Sequence variants of a minibinder against 7,8-dihydroneopterin aldolase

The target is 7,8-dihydroneopterin aldolase from Rhodospirillales.

Target sequence: MTGHGIRQVFLRDMVLMASIGVYAHERTARQRIRINVDLSVADDNAGVGHDDLSRVVDYAKLADQVRALCGAEHVRLVETLAERIAEAALADIRVIAARITVEKLDIFPDAVSAGVTVERRRC

Starting minibinder sequence: GEAEFRRAKKETLALMKKEGVNLESLPQIKRWFGRKLALIESPGGQRLLIDVYWSVIMEENARQQ

Predicted complex (target, then binder):
Amino acid sequence: MTGHGIRQVFLRDMVLMASIGVYAHERTARQRIRINVDLSVADDNAGVGHDDLSRVVDYAKLADQVRALCGAEHVRLVETLAERIAEAALADIRVIAARITVEKLDIFPDAVSAGVTVERRRC
Amino acid sequence: GEAEFRRAKKETLALMKKEGVNLESLPQIKRWFGRKLALIESPGGQRLLIDVYWSVIMEENARQQ
């Protein structure tokens, strides 16, 4: 039953500066956010072939996509950024589910973070 | 108001320096403000301290980036 599994590809605790939020002070300054991406990828019969990068979801490209989305124009809602990251990840047809967590690390001095987790699946 | 905010920020930074807080350490800044916020009972005072915190942390965040 080779290739009937799920491969998990992830970015863990990626900290970036982003222009994000609805408060006035958030519109004039960037803040630290933390991103977690967890992708479920179909692991077919061919697997990785002969150690072939084209056979796997490339987490370096995923990281570049996340950096680009977080560095784009101001986003009001953490949900919006999370949804955009999920959509970008799901553009690769091998990705069957994406779970994205976006956290504002500095929004409250008495909380570790505040944020959202969004999970999107291929229909 | 804005004058109240500027005065509170100036006084807060001076107090942090006097207490030995490393103003280049985001974790130390956050911890200090979290402790001070817990001591304030009035909503107006809490809001003012949060506004000051935001200004301080965001300026240092920008300096480090």
């Amino acid at each position: 039953m080779t290739g009937h599994g799920i491969r998990q590809v992830f970015l863990r605790d990626m900290v970036l500066m982003a222009s994000i939020g609805v408060y006035a002070h958030e519109r004039t300054a960037r803040q630290r956010i933390r991103i977690n991406v967890d992708l479920s990828v179909a692991d077919d019969n061919a697997g990785v072939g002969h150690d072939d990068l084209s056979r796997v979801v490339d987490y370096a490209k995923l990281a570049d996509q996340v950096r680009a989305l977080c560095g784009a124009e101001h986003v009001r809602l953490v949900e919006t950024l999370a949804e955009r990251i999920a959509e970008a990840a799901l553009a690769d047809i091998r990705v069957i589910a994406a779970r994205i967590t976006v956290e504002k690390l500095d929004i409250f001095p008495d909380a570790v973070s505040a944020g959202v987790t969004v999970e999107r699946r291929r229909c | 108001g804005e004058a109240e905010f500027r005065r509170a920020k100036k006084e807060t930074l001076a107090l942090m320096k006097k207490e030995g807080v490393n103003l280049e350490s985001l974790p130390q800044i956050k911890r200090w403000f979290g402790r001070k916020l817990a001591l304030i009972e009035s909503p107006g005072g809490q809001r003012l301290l949060i506004d000051v915190y935001w200004s301080v942390i965001m300026e240092e965040n920008a300096r480090q980036q």

Every structure and every statement about binding below comes from computation rather than laboratory measurement.

Round 1 applies G34V+M58Y to the starting binder, which serves as the parent sequence, and predicted binding is weaker. In the parent, G34 on helix 2 only grazes target P109 and D110, while M58 on helix 3 rests against target A29 and Q31. The variant cannot be placed reliably on the target. A branched valine may crowd the target loop, or a rigid tyrosine may fit less well than a flexible methionine, but the two effects cannot be separated.

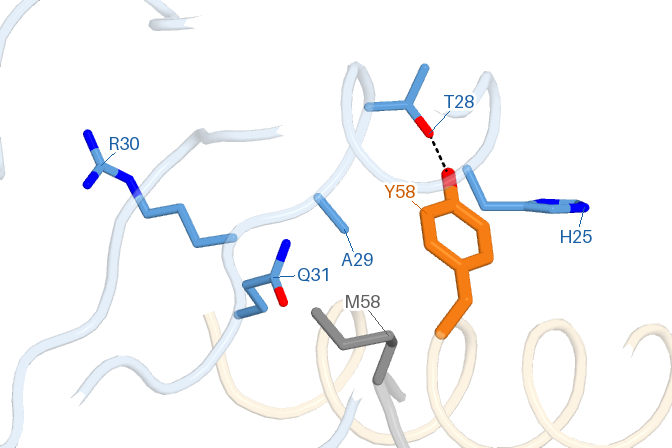
M58Y near target H25, A29 and Q31, with the old side chain in gray, the new one in orange and target residues in blue. Throughout, dashed lines are the polar contacts of just the one model drawn; the description keeps to bonds found in a majority of the models.

In round 2, G34M+Y53V makes the modelled interface deteriorate sharply. Binder Y53, on helix 3, hydrogen bonds to the backbone of target D106 and lies against D106, F108 and P109. Valine has neither the reach of the ring nor its hydroxyl, and methionine adds a long side chain where G34 already meets the target. Either change could explain why no dependable binding mode emerges.

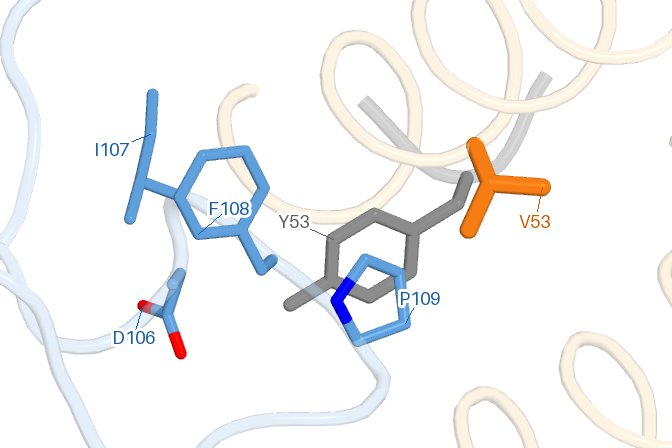
Y53V beside target D106, I107, F108 and P109.

Round 3 tests I57F+N61L, and predicted affinity decreases greatly. Both positions lie on binder helix 3, where I57 touches target D106 and N61 touches target M17. The edits enlarge one side chain and strip the polar amide from the other. With no trustworthy model of the variant complex, the contacts do not reveal whether one edit or the combination is responsible.

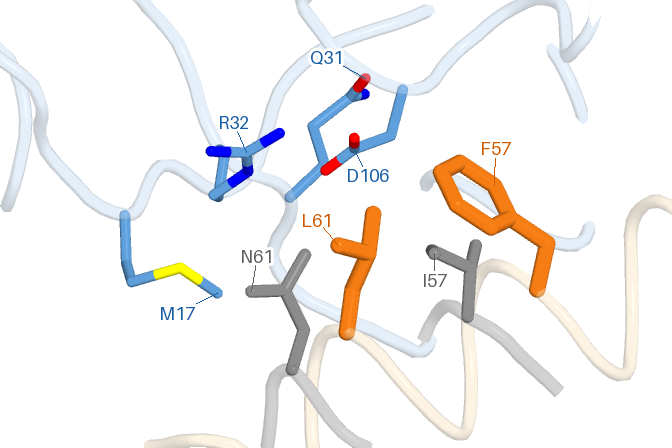
I57F+N61L laid onto the parent's pose, with target M17, Q31, R32 and D106.

The round 4 variant, L26R+Y53R, underperforms in silico by a wide margin. L26, on binder helix 2, lies against target R32, so an arginine here could bring two positive charges together. At binder position 53, arginine replaces the aromatic ring that covers target F108 and P109 with a flexible, charged chain. Both are plausible costs, although the variant's position on the target is too uncertain to confirm either.

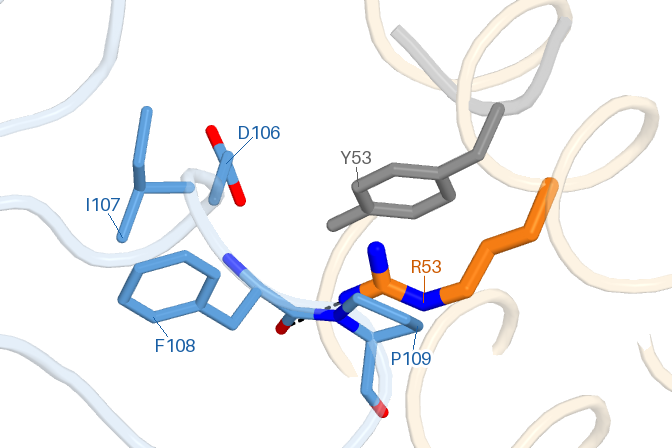
Y53R with the target loop from D106 to P109.

Round 5 makes the single edit K30L, which is expected to reduce affinity severely. From binder helix 2, K30 hydrogen bonds to the backbone of target L105, A111 and V112 and also leans on P109. A lysine suits such a loop because its long chain can deliver an amino group to several backbone carbonyls. Leucine is shorter and its side chain donates no hydrogen bonds, which probably explains the loss of a well-defined complex.

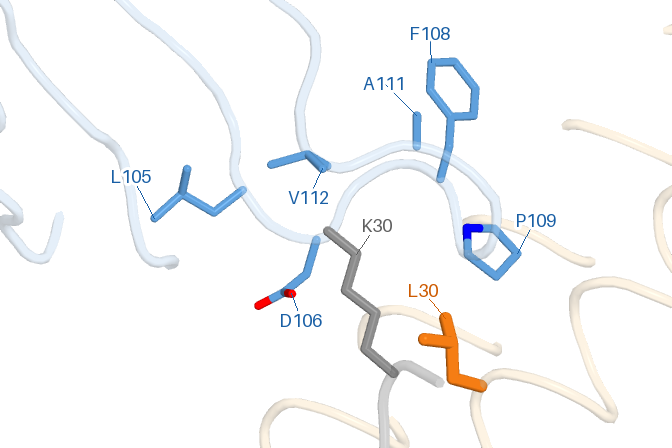
K30L among target L105, P109, A111 and V112.

With K30M+M58Y in round 6, predicted binding is much weaker. Methionine approaches lysine in shape but lacks the amino group that engages the target backbone, while tyrosine again changes the side chain facing target A29 and Q31. No reliable arrangement is found. Given round 5, the loss of binder K30 may be sufficient, though M58Y could contribute.

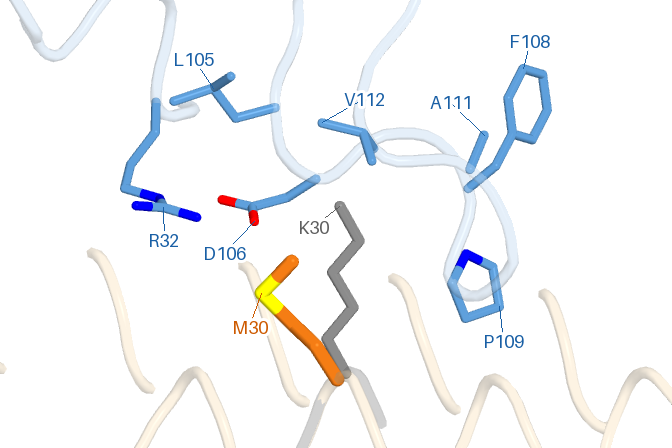
K30M superimposed on the parent's pose, near target R32, L105, P109, A111 and V112.

Round 7 introduces N61Q, and predicted affinity is essentially unchanged. The binder's amide, now one methylene longer, leaves target M17, settles against target Q31 and hydrogen bonds to target D106. The new contacts appear to be worth about as much as the old one, so an added hydrogen bond is not automatically a gain. The parent sequence keeps N61.

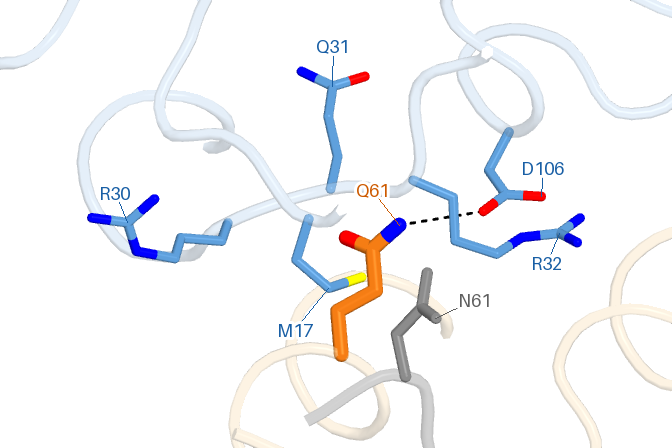
N61Q with target M17, Q31 and D106.

In round 8, L26K+K30S causes a large deterioration of the modelled interface. Serine can form hydrogen bonds, but it is probably too short to reach the backbone of target L105, A111 and V112. The lysine introduced at binder position 26 does not compensate, and it may be repelled by target R32. These remain inferences from the parent, since the variant has no convincing docked structure.

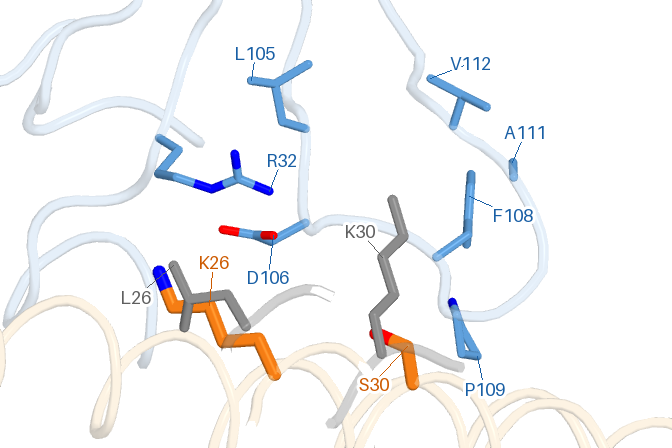
L26K+K30S near target R32, L105, A111 and V112.

Round 9 combines K30I+Y53R and falls far short of the parent sequence in silico. The edits remove both binder side chains that hydrogen bond to the backbone of the target loop around P109, and the placement of the binder becomes uncertain. Arginine can donate hydrogen bonds, but that ability does not appear to make up for the fit of the original lysine and tyrosine.

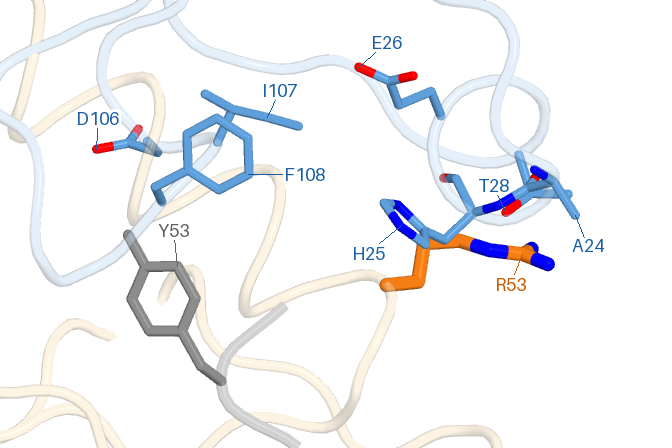
Y53R overlaid on the parent's pose, with target H25, E26, D106 and F108.

Round 10 tests W54L, and the modelled interface improves. On binder helix 3, tryptophan contacts target H25, E26 and I107. Leucine retains H25 and I107 and exchanges E26 for Y23. Elsewhere, binder F5 and S55 both come into contact with target H25, which suggests that the smaller side chain lets the binder sit more closely against this patch. W54L enters the parent sequence.

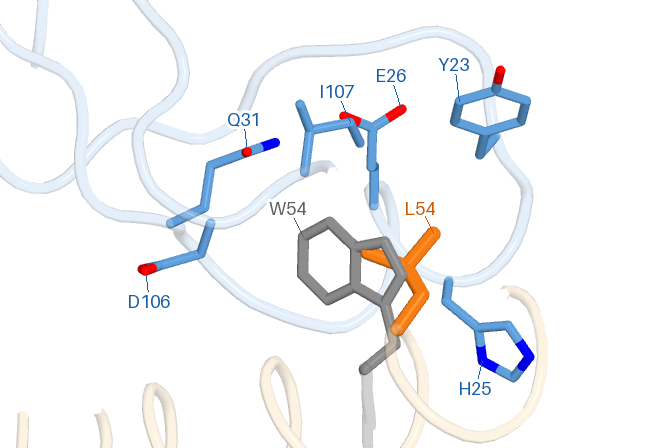
W54L among target Y23, H25, E26 and I107.

With S55H+I57F in round 11, predicted affinity increases. Binder S55 touches target H25, whereas H55 has no persistent partner, and F57 lies against target D106 as the isoleucine did. The surrounding contacts also shift. Binder K30 gains a salt bridge with target D106, while losing its hydrogen bond to target A111 and approaching the like charge of target R32. Binder N61 gains a hydrogen bond to the backbone of target R30, and the packing of binder F5 on target H25 and of binder Y53 on target D106 is lost.

The benefit may come from this rearrangement, and neither edit can be credited alone. The result does show that F57 can be accommodated, so the outcome of round 3 may reflect N61L or the different neighbors in that variant. Both edits are carried forward.

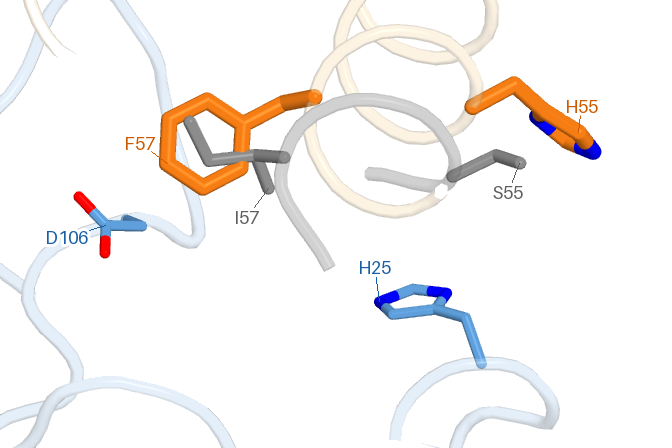
S55H+I57F with target H25 and D106.

Round 12 makes the edit L54H, which performs about as well as the parent sequence in silico. In this parent, L54 contacts target H25 and I107. Histidine instead rests against target Y23 and H25 and hydrogen bonds to the backbone of I107. The cost of partly burying a polar ring may offset the new bond, and the parent sequence stays as it is.

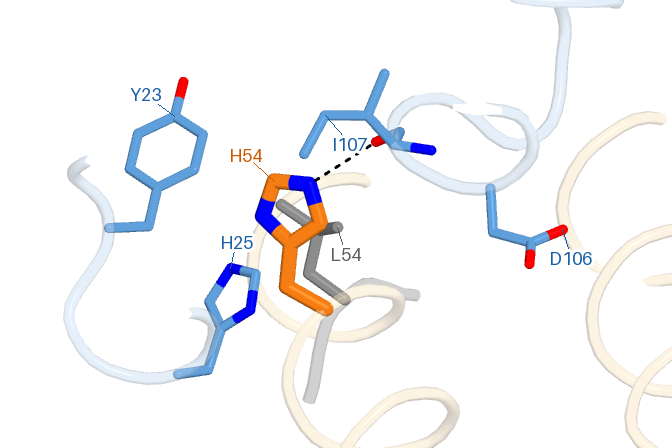
L54H beside target Y23, H25, D106 and I107.

In round 13, L37V is expected to reduce affinity greatly. L37, on binder helix 2, covers target P109 and D110. Valine is also hydrophobic, but it is shorter and branches next to the backbone, which makes it less favorable in a helix. The variant yields no reliable complex, possibly because it no longer reaches the target loop. Even a conservative substitution can therefore carry a large predicted cost.

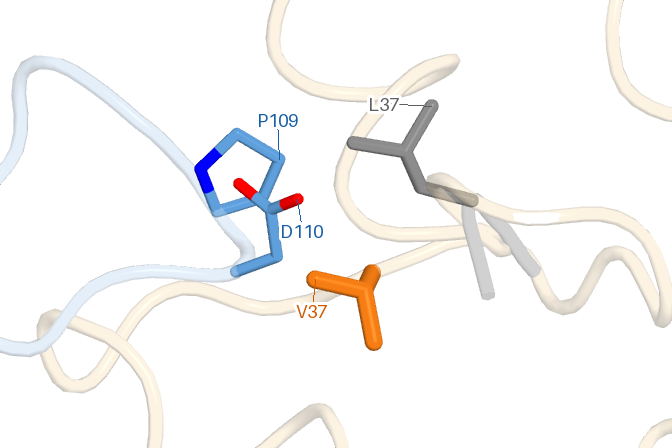
L37V laid onto the parent's pose, next to target P109 and D110.

Round 14 introduces M58F, and predicted binding is stronger. By this stage binder M58 touches only target H25, whereas phenylalanine keeps that contact and extends to target Q31 and D106. The broad, flat ring probably fills the space between these residues more completely. The similar M58Y appeared only alongside other edits and in the starting sequence, so rounds 1 and 6 do not rule out an aromatic residue here. M58F joins the parent sequence.

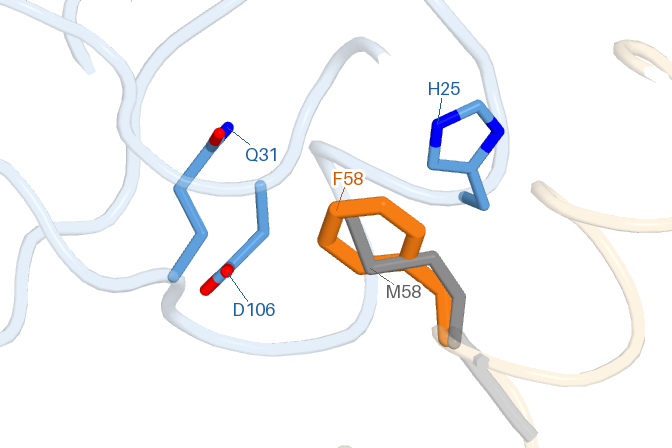
M58F with target H25, Q31 and D106.

The round 15 variant, G34A+L54H, outperforms the parent sequence in silico. Where glycine only brushes the target loop, the methyl group of binder A34 sits against target P109. Binder H54 again contacts target Y23 and H25 and bonds to the backbone of I107. Because L54H alone made little difference in round 12, alanine is a plausible source of the gain, perhaps also by stabilizing helix 2. It is never tested alone, however, and H54 may behave differently next to F58. Both edits are retained.

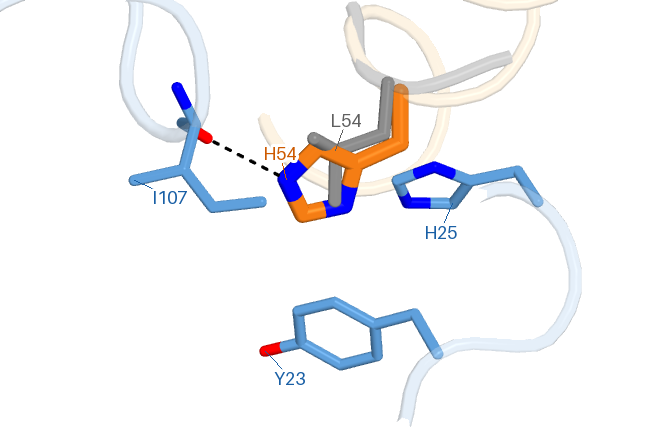
L54H against target Y23, H25 and I107.

Round 16 tests Q65R, and predicted affinity decreases steeply. In the current parent, the C-terminal Q65 lies against target R30 and hydrogen bonds to its backbone. Arginine gives up both interactions and touches target M17 instead, and a new hydrogen bond between binder H54 and target H25 does not compensate. Repulsion from target R30 and R32 may displace the positively charged side chain. The edit is not kept.

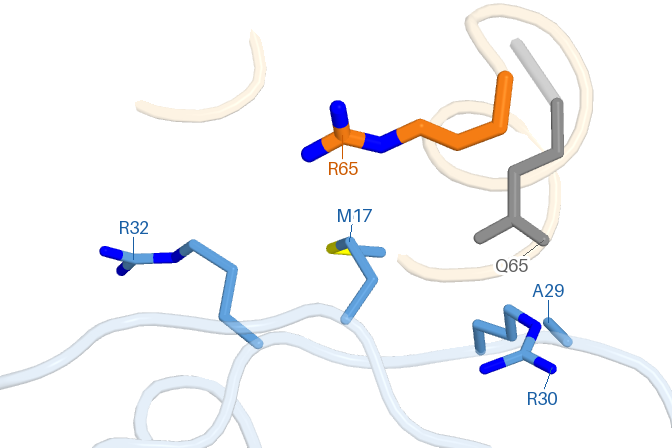
Q65R near target M17, A29, R30 and R32.

The best design overall is that of round 15, which differs from the start by G34A+W54H+S55H+I57F+M58F. Its predicted binding is far stronger than that of the starting sequence, and its interface is modelled with confidence.

Final minibinder sequence: GEAEFRRAKKETLALMKKEGVNLESLPQIKRWFARKLALIESPGGQRLLIDVYHHVFFEENARQQ

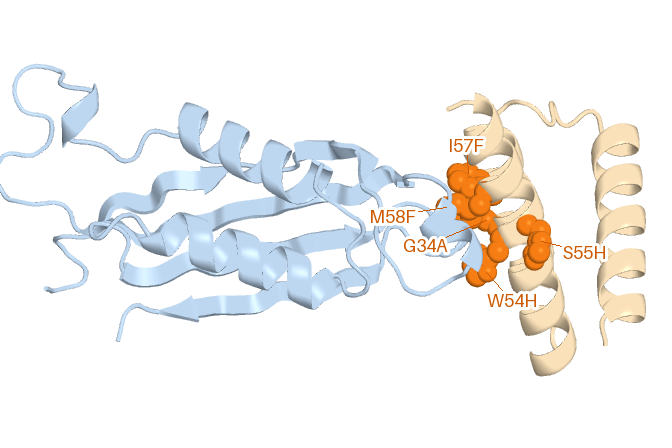
The whole final complex, with the target in pale blue, the binder in pale orange and the side chains that differ from the start as orange spheres.

Taken together, the predictions favor a binder that holds the target loop from L105 to D110 with helices 2 and 3. The clearest preferences on helix 2 are lysine at position 30, which bonds to the backbone of target L105 and pairs with target D106, and leucine at 37, which reaches target D110. Binder F33 and a small alanine at 34 rest on target P109, although F33 is never varied. On helix 3, tyrosine at 53 combines a bond to the backbone of target D106 with packing on F108 and P109, and every variant lacking it fares much worse in silico, though always with a second edit.

Further along the binder, the models favor histidine or leucine over tryptophan at 54, facing target H25 and I107, and phenylalanine at 58, spanning target H25 and D106. Phenylalanine at 57 is favored in combination with H55. Neutral amides at 61 and 65 suit the backbone of target R30. The predictions disfavor removing the amino group at binder position 30, shortening L37 and placing arginine at 65. Less certainly, because the evidence comes from paired edits, they also disfavor side chains larger than alanine at 34 and a positive charge at 26, beside target R32.